The target is the cyanophage baseplate Pam3 plug gp18 domain-containing protein.

Target sequence: MAQYLKIDLVEKYNNSYSVILEEVEYRIEIKYNRRNDGWYLSFYDPQTYDLDADDNSDSMILGGKKLMPNQNILWRSNDDRLPTGVLAPMDTTRSENPAPVSLDNLGTSKQYELIYFTRQQVIDSQDG

Starting binder, an 82-residue minibinder: GYEFKDDGDNRREYRDDDITVTATLTKLIEDDDGYAATFLILIRDKDGNEQEFPIRMRIDSLDDLDFALVLAITMARYLYEN

Structure prediction before any mutation:
């Protein structure tokens, strides 16, 4: 069984849906910001998230993380509710100088695919 | 336990039954916002076929290099398998 999950974008600009990461359900938002041509991801508690609310800050676990090439958005987060693996926009082109993650290059079959790697997969890559 | 040198001491090796993975920090550039690190990950199968995966990422501190290397290996293995 693969130890990763590919997270697909389902809308052009604003994505909001539930995912299961290592048996825990989360509400995630993946939103495009036109001002800086960047994508931002947030995690919410699905049990308190309200689809009809204007403000879900009370449900927020991790807010507004900019998607950067090959960078774990969960890095240095101290909230125990977050997944223990790695979530990153991964550069599939093997580029030494990757372009910024932007509107047109994130998603299925694009330069950057948003991938969740499980804690066990990351542990398997460690060396002591 | 990892250090940057020109002589290749910046290597790690991971092995299972099917592949050998060698990871090297090949470039580290400091700027005003931190560091840009480039890792070269080599994956060799049992027949000796080798693939190269350059992985570049930004880090805030040199203390992050050990984890960044682990992440680079994780990503290279994903690319190898897919």
């Amino acid at each position: 069984m693969a130890q990763y999950l590919k997270i697909d974008l389902v809308e052009k600009y604003n994505n909001s849906y539930s995912v299961i990461l290592e048996e825990v359900e989360y509400r995630i938002e993946i939103k495009y910001n036109r001002r800086n041509d960047g994508w931002y991801l947030s995690f919410y508690d699905p049990q308190t998230y309200d689809l009809d609310a204007d403000d879900n800050s009370d449900s927020m676990i991790l807010g507004g993380k900019k998607l950067m090439p090959n960078q774990n958005i969960l890095w240095r987060s101290n909230d125990d509710r977050l997944p223990t693996g790695v979530l990153a926009p991964m550069d599939t082109t093997r580029s030494e100088n990757p372009a910024p993650v932007s509107l047109d290059n994130l998603g299925t079959s694009k330069q950057y695919e948003l991938i969740y790697f499980t804690r066990q997969q990351v542990i398997d890559s460690q060396d002591g | 336990g990892y250090e940057f040198k020109d002589d290749g001491d910046n290597r790690r090796e991971y092995r299972d039954d099917d592949i050998t993975v060698t990871a090297t920090l090949t470039k580290l550039i400091e700027d005003d916002d931190g560091y840009a690190a480039t890792f070269l990950i080599l994956i060799r199968d049992k027949d000796g076929n080798e693939q190269e995966f350059p992985i570049r990422m930004r880090i805030d501190s040199l203390d992050d290099l050990d984890f960044a290397l682990v992440l680079a290996i994780t990503m290279a293995r994903y690319l190898y398998e897919n």

All structures and binding changes here are computed predictions, not laboratory measurements.

Does the binder mutant E13D/R58E/D60F show enhanced affinity over the starting design? No, predicted affinity is comparable, so the start remains the incumbent, the best design so far. Binder position 13 makes no lasting contact either way. Position 58 hydrogen-bonds to target Q71 through its backbone, which may explain why it tolerates a charge reversal. The new loop residue F60 lies against target W75 and R76, without net benefit.

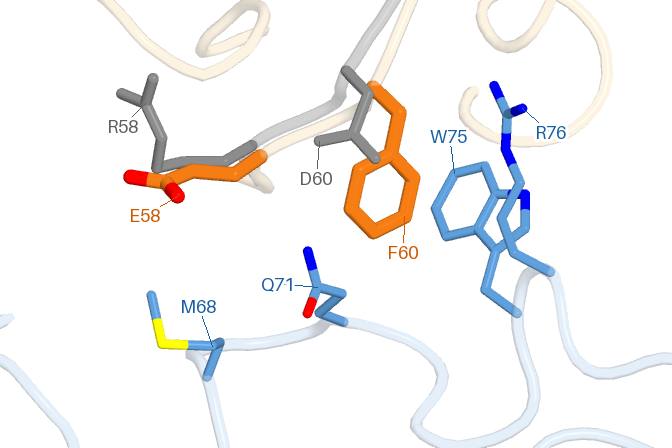
R58E and D60F near target Q71, W75 and R76, with old side chains in gray, new ones in orange and target residues in blue. Each close-up shows one of several predicted models, with close polar atoms joined by dashes; only those that persist from model to model count as bonds in the text.

What would you expect F53L/R77K/L79K to do to the strength of binding, if anything? Probably weaken it, by the prediction. On the binder's fourth strand, L53 only grazes target R94, where phenylalanine rested. In the helix, K77 hydrogen-bonds to target S125, while K79 trades contact with target M90 and T92 for backbone hydrogen bonds to D91 and T93. These polar gains may not repay the lost nonpolar contact.

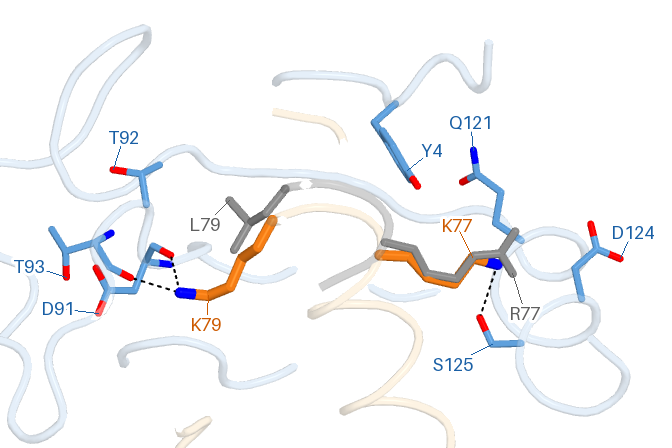
L79K and R77K near target D91, T92, T93 and S125.

What's the binding verdict on M57Q/R77K? Indifferent: no real change is predicted, and the incumbent stays. Binder M57 leaned on target N70, and glutamine hydrogen-bonds to that residue's backbone instead, apparently an even exchange. K77 keeps arginine's charge and its faint touch on target D124 and S125.

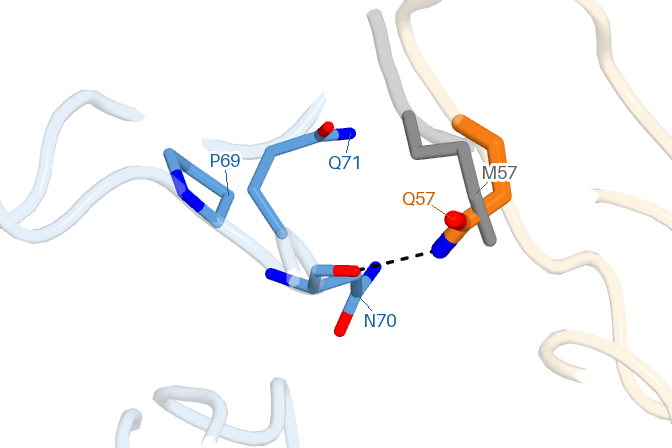
M57Q beside target P69, N70 and Q71.

Would L71F/R77H hurt how this binder sticks to the target? Yes, it is predicted to hurt. In the binder's helix, F71 extends leucine's contact with target V86 to A88 and F117, but binder M75 loses F117, and H77 finds no steady partner. Either replacement could be responsible.

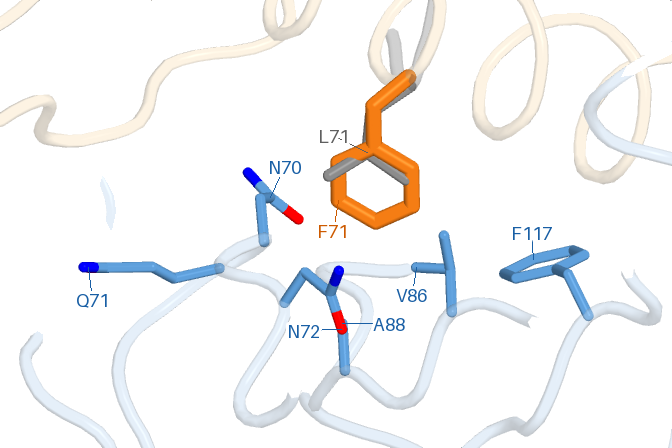
L71F among target V86, A88 and F117.

Is the F53Y mutant a stronger binder than the incumbent? Yes, it is predicted to be stronger and becomes the incumbent. Tyrosine rests on target R94 as phenylalanine did, a pairing that suits a flat ring and an arginine. Elsewhere, binder R12 and R77 gain hydrogen bonds to the backbone of target Q126 and Q121, respectively, while binder Q51 loses its bond to R94. The local contact does not explain the gain, which may reflect a shift in how the binder sits.

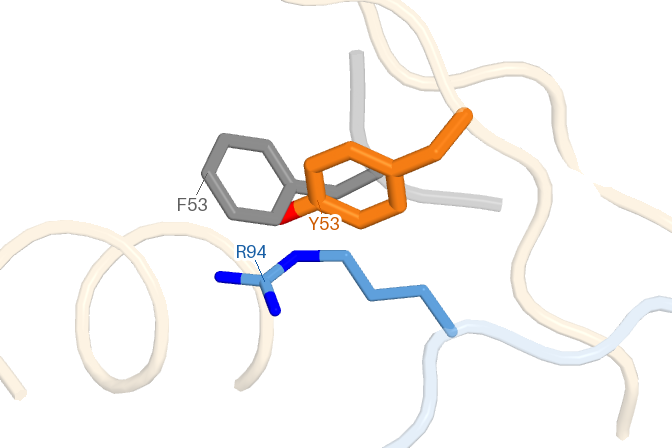
F53Y beside target R94.

Does P54N/F67D show enhanced affinity over the incumbent? No, predicted affinity is diminished. Binder N54 still meets target E96 but lacks proline's rigidity. In the helix, F67 lay against target W75 and V122, whereas the small, charged D67 just brushes W75. Lost rigidity or lost nonpolar contact could be the cost, and this mutant cannot separate them.

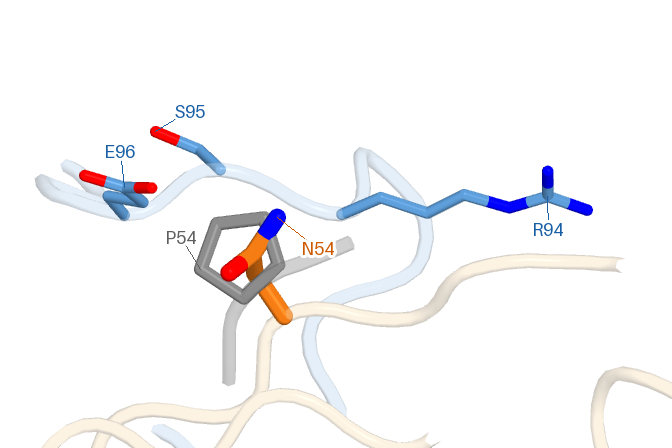
P54N near target R94, S95 and E96.

What would you expect R12K/L71E/L79Y to do to binding? Probably nothing: the prediction is level, and the incumbent stays. Binder K12 drops arginine's hydrogen bond to target Q126. E71 keeps contact with target V86, reaches W75 and hydrogen-bonds to N72. Y79 retains target R94, adds M90, and hydrogen-bonds to N70 and the D91 backbone. Gains and losses may cancel.

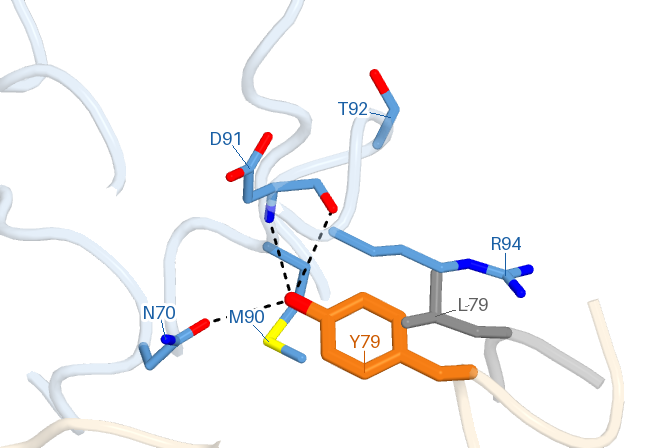
L79Y among target N70, M90, D91 and R94.

What's the binding verdict on R77H alone? Unfavorable: weaker binding is predicted. From the binder's helix, R77 hydrogen-bonds to target S125 and the Q121 backbone, and the shorter histidine holds neither. Reach seems to matter here, and this replacement may also account for the setback with L71F/R77H.

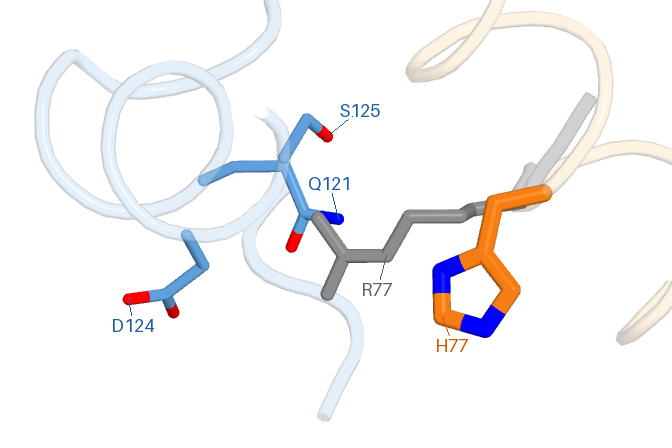
R77H near target Q121, D124 and S125.

Would R56Y/N82S hurt how the binder sticks? No, it should help, by the prediction, and both replacements enter the incumbent. Binder Y56 gives up arginine's hydrogen bond to target N97, keeps the backbone bond to N70, and touches P69 as well as P98. Aromatic rings sit well against prolines, making this a plausible source of the gain, though it is not isolated. At the binder's tip, S82 loses the hydrogen bond to target Y4.

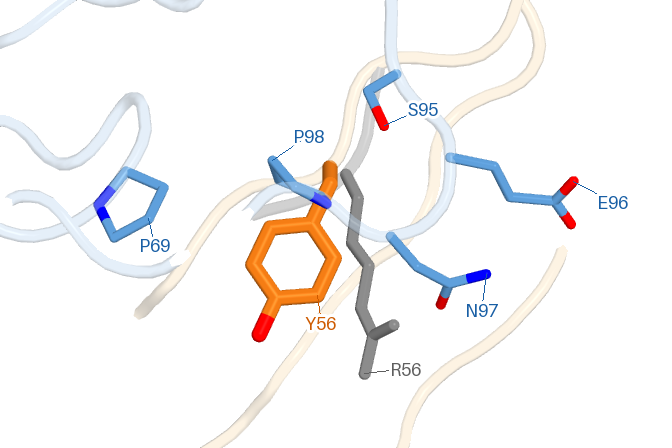
R56Y near target P69, N97 and P98.

Is P54H/M57T/L71M a stronger binder than the incumbent? No, it is predicted to be far weaker. Binder H54 still touches target E96, T57 adds a hydrogen bond to the target N70 backbone, and M71 reaches target V122 as well as V86. Binder R12 loses its bond to target Q126, but the contacts hardly explain so large a drop.

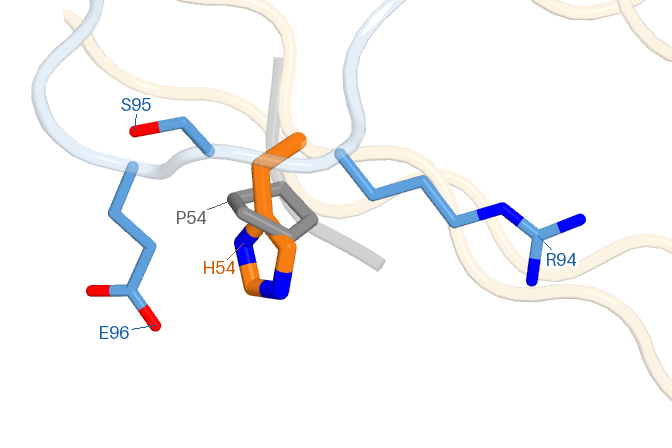
P54H near target R94, S95 and E96.

Does P54H/Y56R show enhanced affinity over the incumbent? No, predicted affinity is greatly diminished. Binder H54 gains a hydrogen bond to target E96, while returning to R56 gives up target P69, and binder R58 loses its backbone bond to target Q71. Every mutant lacking P54 has fared worse, suggesting that proline helps shape this strand, although it was never replaced alone.

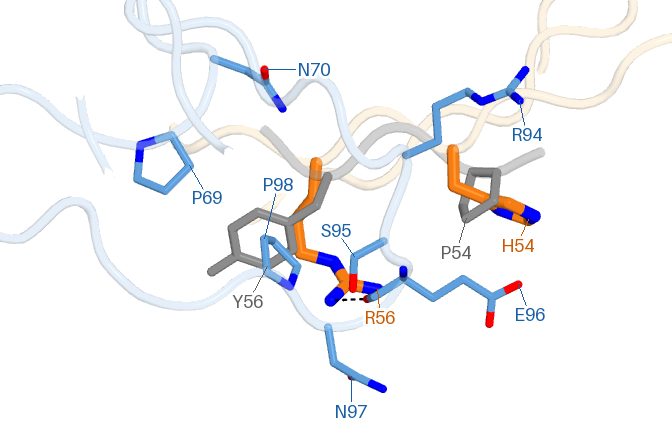
Y56R and P54H near target P69, N70, E96 and P98.

What would you expect T74W/R77Y to do to binding? Probably weaken it sharply, according to the model. Binder W74 keeps threonine's contact with target F117 and its hydrogen bond to S125, and adds A2 and Q121. Y77 touches target A2 but forfeits arginine's bonds to Q121 and S125. That loss, or the bulk of the new rings, may unsettle the binder's helix against the target's.

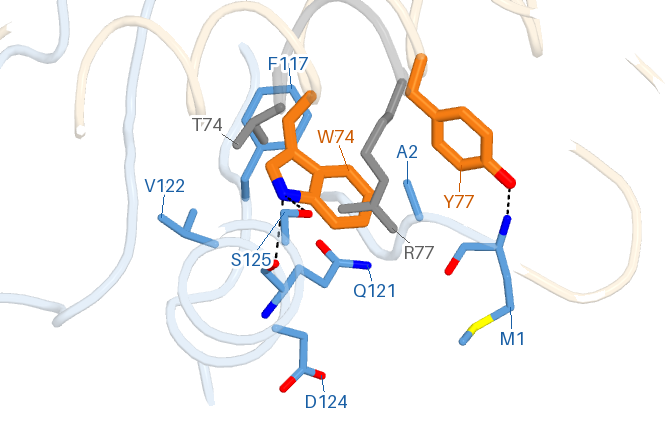
T74W and R77Y near target A2, F117, Q121 and S125.

What's the binding verdict on I73A? Unfavorable: binding is predicted to weaken. Binder I73 rests against target S125, which alanine scarcely reaches. The hydrogen bonds from binder R77 to S125 and binder R12 to target Q126 also disappear, so isoleucine's bulk probably steadies the surrounding contacts.

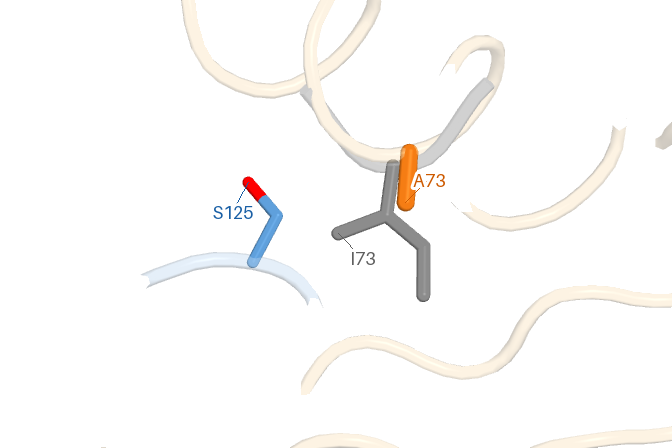
I73A beside target S125.

Would M57F/D60Y/D64Y hurt how the binder sticks? Yes, it is predicted to hurt a great deal. Binder F57 touches target N70 as methionine did, but Y60 loses the hydrogen bond to target Q71. Y64 stays against target W75 while losing both its hydrogen bond there and the salt bridge to R76. Since an earlier mutant tolerated a ring at 60, the acid at 64 is the likelier key.

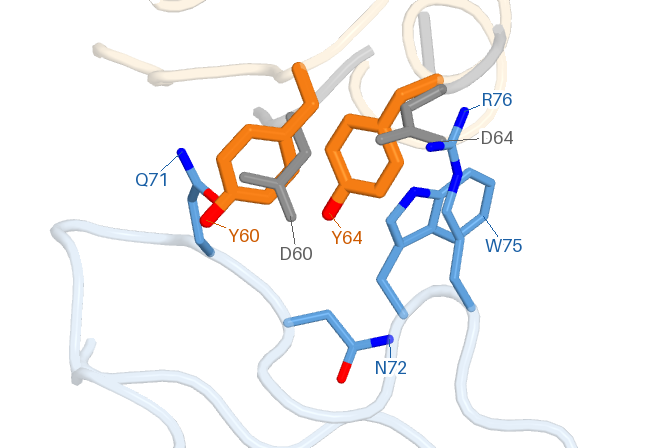
D64Y and D60Y near target Q71, W75 and R76.

Is I55T/F67Y a stronger binder than the incumbent? No, it is predicted to be equivalent and is set aside. Binder T55 sits closer against target N70 than isoleucine did. Y67 keeps target W75 and trades V86 and V122 for a hydrogen bond to N72, hinting that position 67 need not be purely hydrophobic.

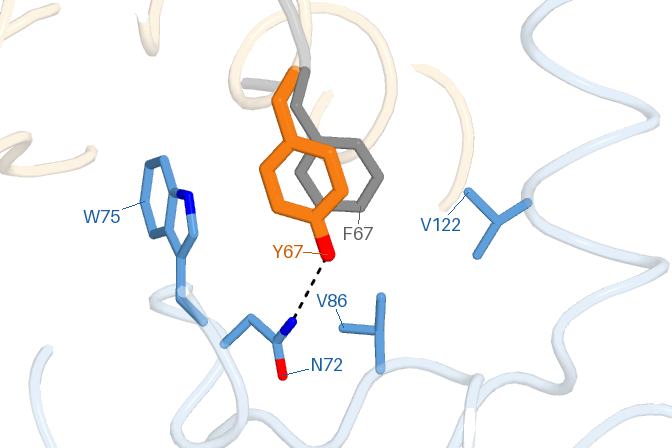
F67Y among target N72, W75, V86 and V122.

Does Y14N/L79I show enhanced affinity over the incumbent? No, predicted affinity is greatly diminished. On the binder's first strand, Y14 covered target D124, S125 and G128, while asparagine only skims G128. I79 keeps target M90 but loses R94, and binder R77 loses its bond to target S125. Coverage shrinks in separate places, and either loss may matter.

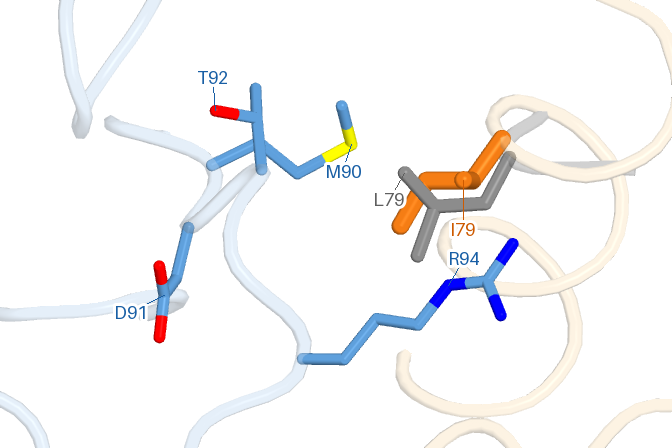
L79I near target M90, T92 and R94.

What would you expect R15K/L79F to do to binding? Probably strengthen it, by the prediction, so both replacements join the incumbent. Binder position 15 only grazes target G128 with either side chain. F79 keeps leucine's contacts with target M90 and R94 and adds T92. The broader ring filling this patch is the likelier cause, though it was not tried alone.

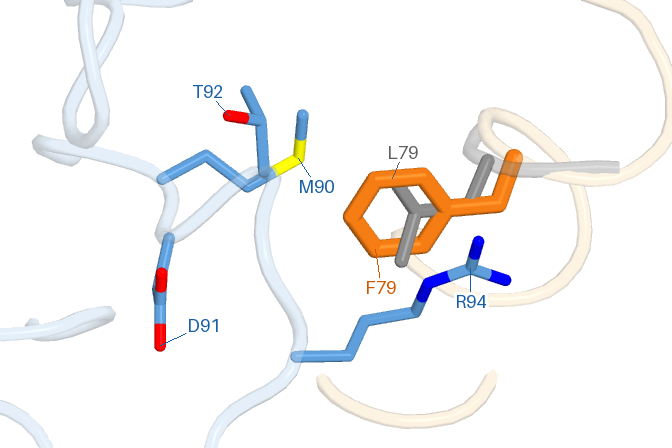
L79F among target M90, T92 and R94.

What's the binding verdict on M75H/Y78E? Unfavorable: much weaker binding is predicted. Binder M75 and Y78 both lay against target M90 and F117. H75 loses F117 and N70, and E78 loses M90. They gain hydrogen bonds to the backbone of target D91 and A2, respectively, but polar groups probably make poor cover for this hydrophobic surface.

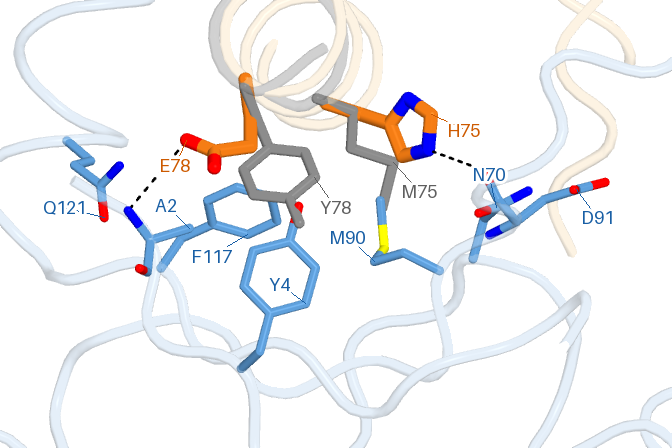
Y78E and M75H near target A2, Y4, M90, D91 and F117.

Would M57I/F67D/V70F hurt how the binder sticks? No, it is predicted to help, and all three replacements are kept. Binder I57 retains target N70 and adds W75, and D67 stays against W75. F70 touches target Q126, though no longer S125, while binder L71 gains target F117. Better nonpolar fit may be the reason, but no replacement can be credited alone. F67D also appeared in a weaker mutant, so its effect may depend on its companions.

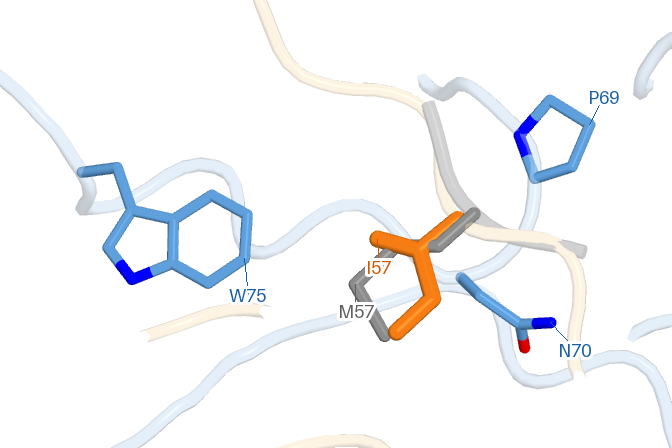
M57I near target P69, N70 and W75.

This last incumbent is the best design overall, predicted to bind far better than the start and with a confidently modelled interface. It carries R15K/F53Y/R56Y/M57I/F67D/V70F/L79F/N82S.

Final binder: GYEFKDDGDNRREYKDDDITVTATLTKLIEDDDGYAATFLILIRDKDGNEQEYPIYIRIDSLDDLDDALFLAITMARYFYES

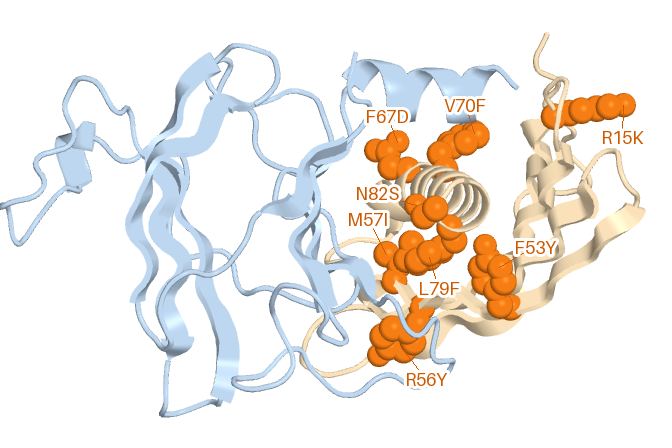
The whole final complex, with the target in pale blue, the binder in pale orange and side chains that differ from the start as orange spheres.

The predictions favor a binder whose helix covers the target's hydrophobic V86, M90 and F117 with L71, M75, Y78 and a phenylalanine at 79. Against the target's own helix, they favor the compact T74, the bulk of I73 and a long hydrogen-bond donor such as R77, all meeting target S125, with binder Y14 alongside.

Along the binder's fourth strand, the preferred residues are tyrosine at 53 against target R94, proline at 54, tyrosine at 56 against target P69 and P98, and isoleucine at 57 against target N70 and W75. The backbone at 56 and 58 supplies hydrogen bonds to target N70 and Q71, and an acid at binder position 64 pairs with target R76.

The predictions discourage polar replacements at 75 and 78 together, rings at 77, trimming I73, and mutants that give up P54, Y14 or D64, although several of these lessons rest on combined replacements. Extra hydrogen bonds or larger side chains are not enough when they displace a well-fitting contact.